# Design review: a minibinder against biliverdin-producing heme oxygenase

Target, biliverdin-producing heme oxygenase: MTAEAVLAEPSRAMRLRLGTHATHEKLDKRIMSADPFGGLDRYATFLRVQHALHSRVDRYYLDPRLEALLPGLSTRRRLDSVLKDFEDVSGELPVPAVEADEPVDVPTALGWLYVVEGSNLGAAILLKTATKTLGLSETFGARHLAGHADGRALHWRNFTAALDAVSLQPEEDERAIEGARQAFAFVYDLVEREMPRA

Starting minibinder, 84 residues: SNKRIARKDFDKFLKEFLKGQDPILLEFARDLMGGADSFLSKQLIRIAAEFAFVLEDLFGTYPGAAKLAEKFKKAFRKFLKEQQ

The two are predicted to dock like this:
Amino acid sequence: MTAEAVLAEPSRAMRLRLGTHATHEKLDKRIMSADPFGGLDRYATFLRVQHALHSRVDRYYLDPRLEALLPGLSTRRRLDSVLKDFEDVSGELPVPAVEADEPVDVPTALGWLYVVEGSNLGAAILLKTATKTLGLSETFGARHLAGHADGRALHWRNFTAALDAVSLQPEEDERAIEGARQAFAFVYDLVEREMPRA
Amino acid sequence: SNKRIARKDFDKFLKEFLKGQDPILLEFARDLMGGADSFLSKQLIRIAAEFAFVLEDLFGTYPGAAKLAEKFKKAFRKFLKEQQ
């Protein structure tokens, strides 16, 4: 079986990627255009985006239905690390986000989690840059960019394997893709407001 | 055929393909290989597809990652044929 044949029989994770590829590329380019490692003031704007994103999704990481579908999901939470990083960099905690009180839609949440968990691969590069240019580390200012003891790629593969194993109806799979698109749009709007181009 | 491919042969391919790149890319590929000493072709195809996705997901954080992913898929197809 060739690599092309594997891609022709797409997993859920692959369908999520294909449905968001252009949006993901656009977002990454927009973030880097703000030069988020050009100084601590610019990095603080990036942390405001990260705080808003991780606050928005934290209830998913704590939802028992999602934990049952994605074993170990709660151990993947990064909000506490983001808060500590923000305090390290700015000397204060960010304004608390108002938690959403609407019911969790499981397929939509899976799409959001796909986006947040997928970002942890690129975080390896961001961590190296934060260390080199700003003197930050996994214990000061860049905790939320840290890897996992098992390795980032395996940790991601374990997440996508669990995601692929969830039983969803076709309409629910469509909602998961739309959830991932919503997550990218949410972050893009945050970046536009918080992170001026350099 | 379902010939098994030695870990060392695939690792050598990865090292040569990633020569000159940030060492973290080889680390990602090795993470995806796990601890096995050999692989069936279909296992390597899955690992290679996952690694190509990793490269594609690195867009703005690793310049040229999309082109590298395209080159990787082609190089891997050639490697797999040479093992046959």
């Amino acid at each position: 079986m060739t690599a092309e044949a594997v891609l022709a029989e797409p997993s859920r994770a692959m369908r999520l990627r294909l449905g968001t590829h252009a949006t993901h590329e656009k977002l990454d380019k927009r973030i880097m255009s703000a030069d988020p490692f050009g100084g601590l003031d610019r990095y603080a704007t990036f942390l405001r985006v990260q705080h808003a994103l991780h606050s928005r999704v934290d209830r998913y990481y704590l939802d028992p239905r999602l934990e049952a579908l994605l074993p170990g999901l709660s151990t993947r939470r990064r909000l506490d690390s983001v808060l500590k990083d923000f305090e390290d960099v700015s000397g204060e905690l960010p304004v608390p986000a108002v938690e959403a009180d609407e019911p969790v839609d499981v397929p939509t949440a899976l799409g959001w989690l796909y986006v947040v968990e997928g970002s942890n691969l690129g975080a390896a590069i961001l961590l190296k840059t934060a260390t080199k240019t700003l003197g930050l580390s996994e214990t000061f200012g860049a905790r939320h960019l840290a890897g996992h003891a098992d390795g980032r790629a395996l940790h991601w593969r374990n997440f996508t394997a669990a995601l692929d194993a969830v039983s969803l109806q076709p309409e629910e799979d469509e909602r998961a893709i739309e959830g991932a698109r919503q997550a990218f749009a949410f972050v893009y709007d945050l970046v536009e407001r918080e992170m001026p181009r350099a | 055929s379902n010939k098994r491919i030695a870990r060392k042969d695939f690792d050598k391919f990865l090292k040569e393909f990633l020569k000159g790149q940030d060492p973290i890319l080889l680390e990602f590929a090795r993470d995806l290989m796990g601890g096995a000493d050999s692989f069936l072709s279909k296992q390597l195809i899955r690992i290679a597809a996952e690694f190509a996705f990793v490269l594609e997901d690195l867009f703005g954080t690793y310049p040229g990652a999309a082109k590298l992913a395209e080159k990787f898929k082609k190089a891997f197809r050639k490697f797999l044929k040479e093992q046959q």

The site spanned several target helices. A largely nonpolar patch around Leu121, Ala124 and Ile125 and a stretch from Gly151 to Arg157 received the binder's second and third helices. The third helix also reached target Val6, Met14 and Arg17, and the loop after it lay against target His21 and Glu25. Salt bridges formed with target Arg17, Lys128 and Arg157.

All structures and outcomes here were computed from predicted complexes, and none was measured. A script chose the substitutions, and each variant was compared with the working design, the best one up to that point.

## The second helix and the end of the third

The first variant changed binder aspartate 31 to methionine. In the second helix, Asp31 had rested against target Gly151 and Ala153. The modelled interface deteriorated sharply, and the binder could no longer be placed with confidence. No contacts were available to explain this, but the exposed backbone of the target's loop may suit a polar neighbour better than a greasy one.

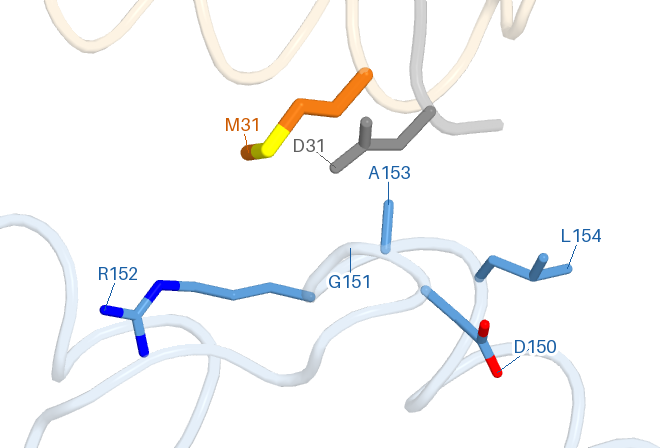
Aspartate 31 to methionine beside target Gly151, Arg152 and Ala153, with the old side chain in gray, the new one in orange and target residues in blue. These views use one predicted model apiece and draw its polar contacts as dashes; the text follows the consensus of the predictions, so the two can differ.

Next, binder leucine 58 to glutamate was paired with phenylalanine 59 to isoleucine. Leu58, ending the third helix, had touched target Leu121, while Phe59 in the following loop had met target His21 and Glu25. The pair heavily underperformed the starting design in silico and gave no reliable complex. A charge next to Leu121 was a plausible cause, although the two substitutions were not separated.

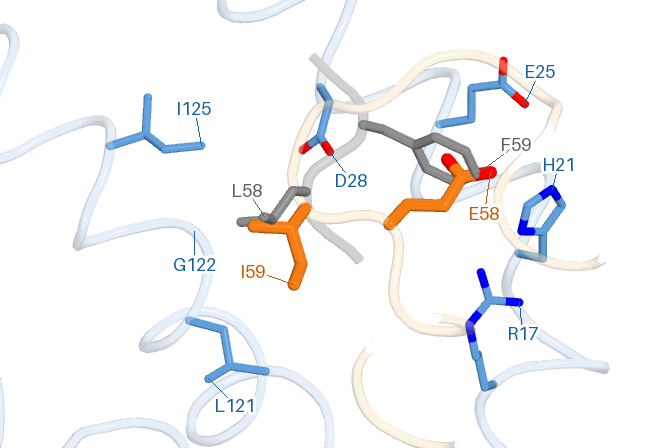
Leucine 58 to glutamate and phenylalanine 59 to isoleucine, with target His21, Glu25 and Leu121.

## The Arg157 salt bridge and the fourth helix

Binder glutamate 50 to aspartate came together with arginine 77 to isoleucine. Glu50, in the third helix, had formed a salt bridge with target Arg157; Arg77, in the fourth, had no lasting contact. The modelled interface improved, and both substitutions entered the working design.

The shorter Asp50 kept the bridge, and Ile77 settled against target Glu4 and Leu7. Binder Asp57 gained a hydrogen bond to target Trp156, while binder Asp31 and Ile45 lost touch with target Ala153 and Thr2, respectively. Added nonpolar packing may have helped, but neither substitution could be credited alone.

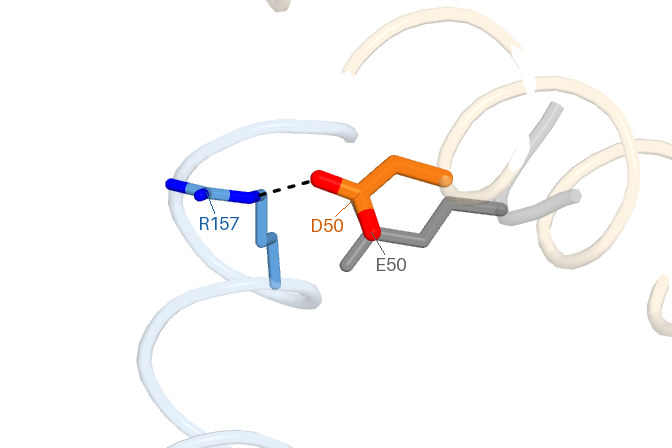
Glutamate 50 to aspartate, with target Arg157.

## The loop facing target Glu25

Binder phenylalanine 59 to glutamate replaced a ring that now lay against target His21, His24 and Glu25. The modelled interface was essentially unchanged, and Phe59 stayed. Glu59 touched only Glu25, placing two negative charges close together. That this cost so little suggested a forgiving, perhaps solvent-exposed position.

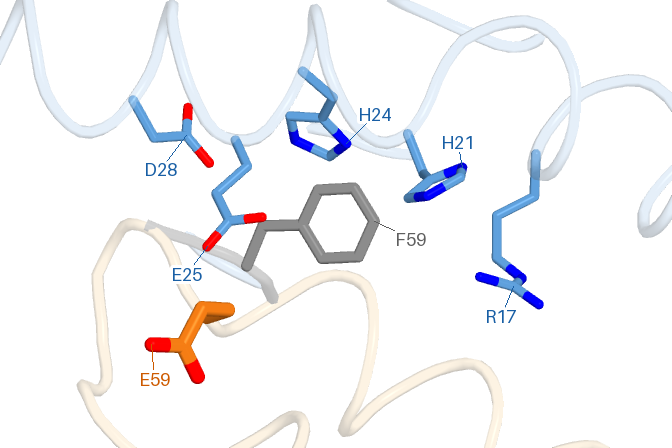
Phenylalanine 59 to glutamate near target His21, His24 and Glu25.

## Nonpolar contacts along the helices

Binder leucine 32 to tyrosine was combined with isoleucine 77 to tyrosine. Leu32, in the second helix, had contacted target Ala153 and Arg157, and Ile77 had contacted target Glu4 and Leu7. This variant underperformed by a wide margin in silico and was dropped. No dependable arrangement of the complex emerged. Either ring might have been too bulky for a space that had held a smaller aliphatic side chain.

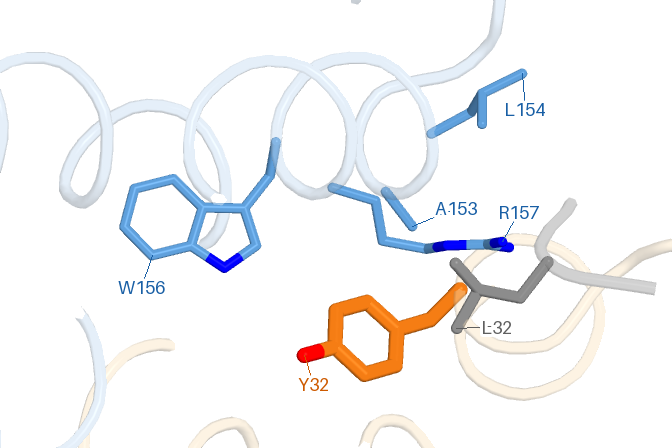
Leucine 32 to tyrosine, with target Ala153, Leu154, Trp156 and Arg157.

Binder leucine 58 to arginine altered only the residue leaning on target Leu121. The modelled interface deteriorated severely, leaving the binder's placement uncertain, so Leu58 was retained. Variants with either charge here had now fared poorly, which suggested that covering Leu121 called for a hydrophobic side chain. Burying a charge generally carries the cost of stripping away its water.

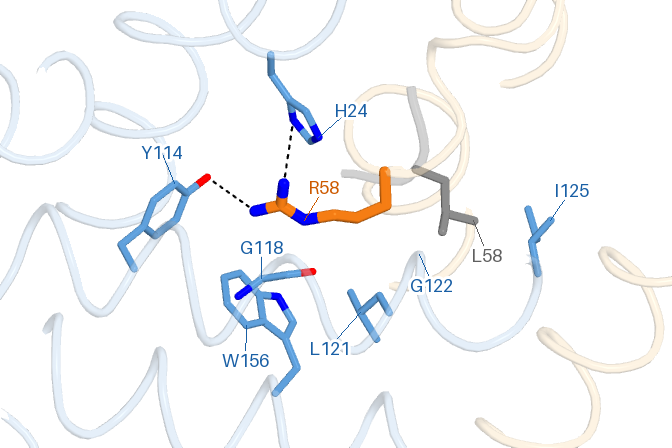
Leucine 58 to arginine among target Tyr114, Leu121, Ile125 and Trp156.

Binder isoleucine 24 to valine shortened a second-helix side chain that had sat on target Ala124. The variant outperformed the working design in silico and replaced it. Val24 only grazed target Ala124 and Ile125, but contacts appeared elsewhere: binder Phe28 reached target Leu121, binder Leu32 reached Leu154, and binder Phe53 reached Arg157. The smaller residue may have allowed its neighbours to sit closer.

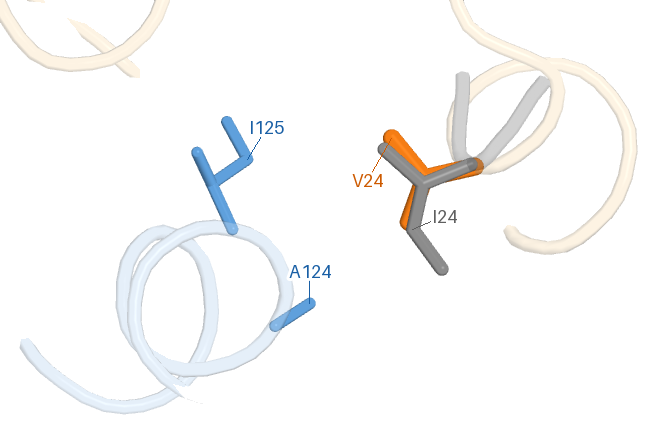
Isoleucine 24 to valine beside target Ala124 and Ile125.

## The edges of the site

Binder threonine 61 to methionine was tried with leucine 80 to tyrosine. Thr61, in the loop, had touched target Gly122 and Ile125, while Leu80 in the fourth helix had just brushed target Ala3. The modelled interface deteriorated, and neither substitution was kept.

Met61 lay against target Asp28 and Leu126, Tyr80 made fuller contact with Ala3, and binder Lys73 lost target Leu7. The larger side chains may have disturbed the fit despite finding partners, though their separate effects were unknown.

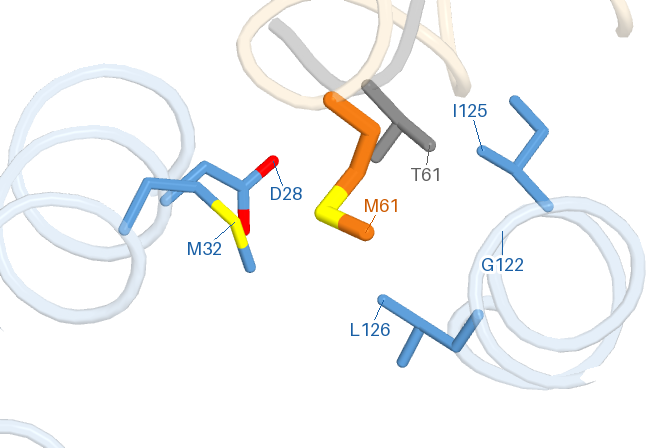
Threonine 61 to methionine, with target Asp28, Gly122, Ile125 and Leu126.

## Around target Trp156

Binder aspartate 57 to glutamine changed a third-helix residue that had a salt bridge to target Arg17 and both packed against and hydrogen-bonded to target Trp156. The modelled interface improved greatly, and Gln57 was carried forward.

Gln57 gave up the salt bridge, hydrogen-bonded to target Tyr114 and lay against Leu121 and Trp156. Binder Phe53 also gained contact with Trp156, and binder Glu56 formed a backbone hydrogen bond with Arg17. In exchange, binder Leu32 lost target Leu154, and binder Phe53 and Val54 lost target Arg157. A longer, neutral amide probably suited these partly hydrophobic surroundings better than a carboxylate, since it could reach a polar partner without burying a charge.

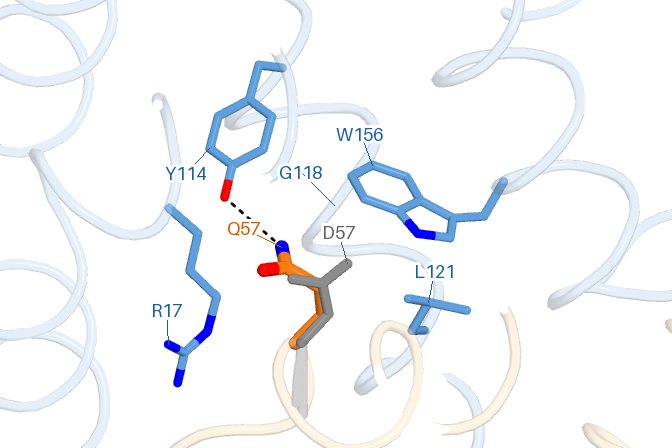
Aspartate 57 to glutamine among target Arg17, Tyr114, Leu121 and Trp156.

## The flanks near target Gly151 and His24

Binder aspartate 31 to glutamine came next. By this stage Asp31 touched target Gly151 and hydrogen-bonded to the backbone of Arg152. The variant performed on a par with the working design in silico and was not adopted. Gln31 kept those interactions and added packing and a backbone hydrogen bond at target Ala153, while binder Leu32 gained a backbone hydrogen bond to target Arg157. Set beside the methionine result, this suggested that polarity mattered here more than charge.

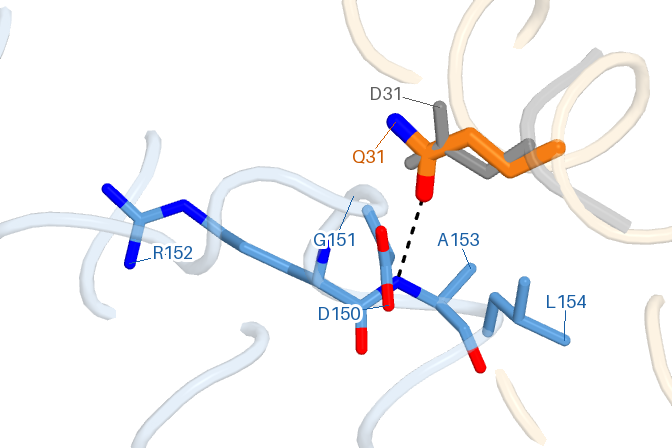
Aspartate 31 to glutamine along target Asp150 to Leu154.

Binder phenylalanine 59 to glutamine removed the ring from its contacts with target Arg17, His21, His24 and Glu25. The modelled interface held steady, and the working design stayed as it was. Gln59 touched His24 and hydrogen-bonded to it. As with glutamate, the aromatic packing appeared dispensable.

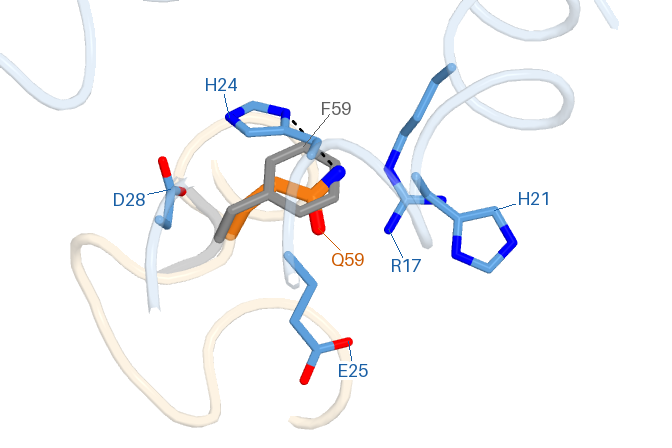
Phenylalanine 59 to glutamine near target Arg17, His21, His24 and Glu25.

Binder arginine 30 to glutamine affected a second-helix residue with no persistent target partner. It made no appreciable difference in silico and was not kept. Gln30 likewise stayed clear of the target, which probably explained the result.

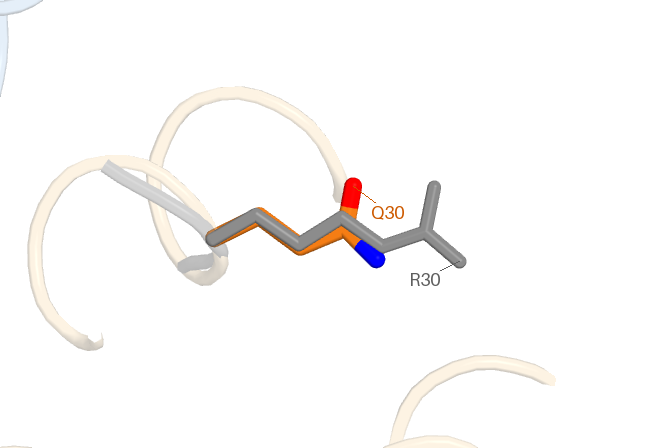
Arginine 30 to glutamine, with no target residue near enough to be drawn.

Binder aspartate 31 to glutamine and phenylalanine 59 to glutamate were then combined. Asp31 had engaged target Gly151 and Arg152, and Phe59 had spanned target Arg17, His21, His24 and Glu25. The combination roughly matched the working design in silico and was set aside.

Gln31 again bonded to the backbone of Arg152 and Ala153. Glu59 formed a salt bridge with Arg17 but remained near the like charge of Glu25. Binder Phe28 lost target Ala124, and binder Gly60 lost its backbone hydrogen bond to target Asp28. Gains and losses may have cancelled, or each may have been minor.

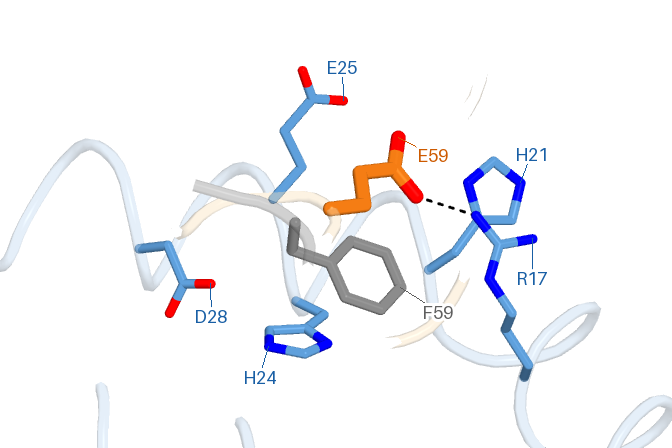
Phenylalanine 59 to glutamate, with target Arg17, Glu25 and Asp28.

Binder aspartate 31 to serine put a smaller residue at the same contact with target Gly151 and Arg152. The modelled interface neither improved nor deteriorated noticeably, so Asp31 remained. Ser31 still touched Gly151 and hydrogen-bonded to the backbone of target Asp150 and Leu154. This stretch of backbone seemed able to accommodate polar side chains of several lengths.

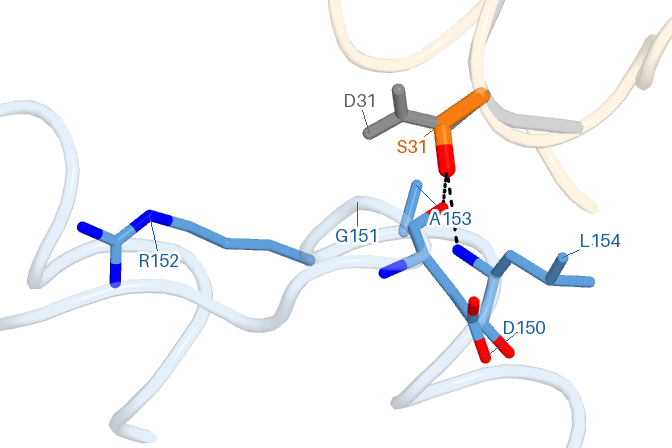
Aspartate 31 to serine beside target Asp150, Gly151 and Leu154.

## Between target Leu121 and Ala153

Binder valine 54 to phenylalanine was paired with leucine 80 to valine. Val54, in the third helix, had nestled against target Leu121 and Ala153, whereas Leu80 only skimmed target Ala3. In silico the pair underperformed drastically, and it was discarded.

Phe54 kept only Leu121, and Val80 had no stable contact. Binder Phe28 lost target Ala124, and binder Asp31 lost its hold on Gly151 and Arg152. Other interactions appeared, linking binder Leu32 to target Arg157, Glu56 to target Arg17 and Gln57 to target His24, but they did not compensate. The ring may have wedged the second helix away from the target, although a contribution from Val80 could not be excluded.

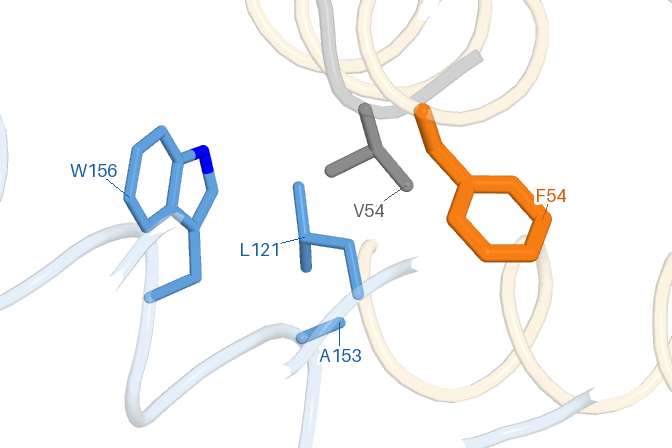
Valine 54 to phenylalanine, with target Leu121, Ala153 and Trp156.

## The whole interface

The best design carried isoleucine 24 to valine, glutamate 50 to aspartate, aspartate 57 to glutamine and arginine 77 to isoleucine. It far outperformed the starting design in silico, and its interface was predicted with confidence.

Final design: SNKRIARKDFDKFLKEFLKGQDPVLLEFARDLMGGADSFLSKQLIRIAADFAFVLEQLFGTYPGAAKLAEKFKKAFIKFLKEQQ

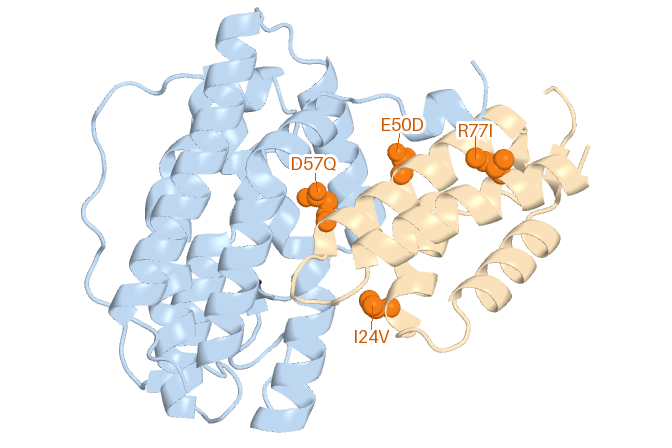
The final complex, with the target in pale blue, the binder in pale orange and the side chains that differ from the start as orange spheres.

The predictions favored a hydrophobic centre in which binder Phe28, Val54 and Leu58 covered target Leu121, flanked by binder Leu32 on target Ala153 and binder Phe53 on target Met14 and Trp156. The clearest individual gains came from a neutral glutamine at binder position 57, reaching target Tyr114, and a small valine at 24. Binder Asp50, bridging to target Arg157, and Ile77, against target Leu7, were favored as a pair. Binder Asp22 supplied a salt bridge to target Lys128, though it was never varied, and neither were Phe28 and Phe53.

Binder position 31 did best with a polar side chain able to bond to the target's backbone, while 30 and 59 tolerated the polar replacements tried. The predictions argued against methionine at 31 and a charge at 58. On the less certain evidence of paired substitutions, they also discouraged extra bulk at 32, 54, 61, 77 and 80.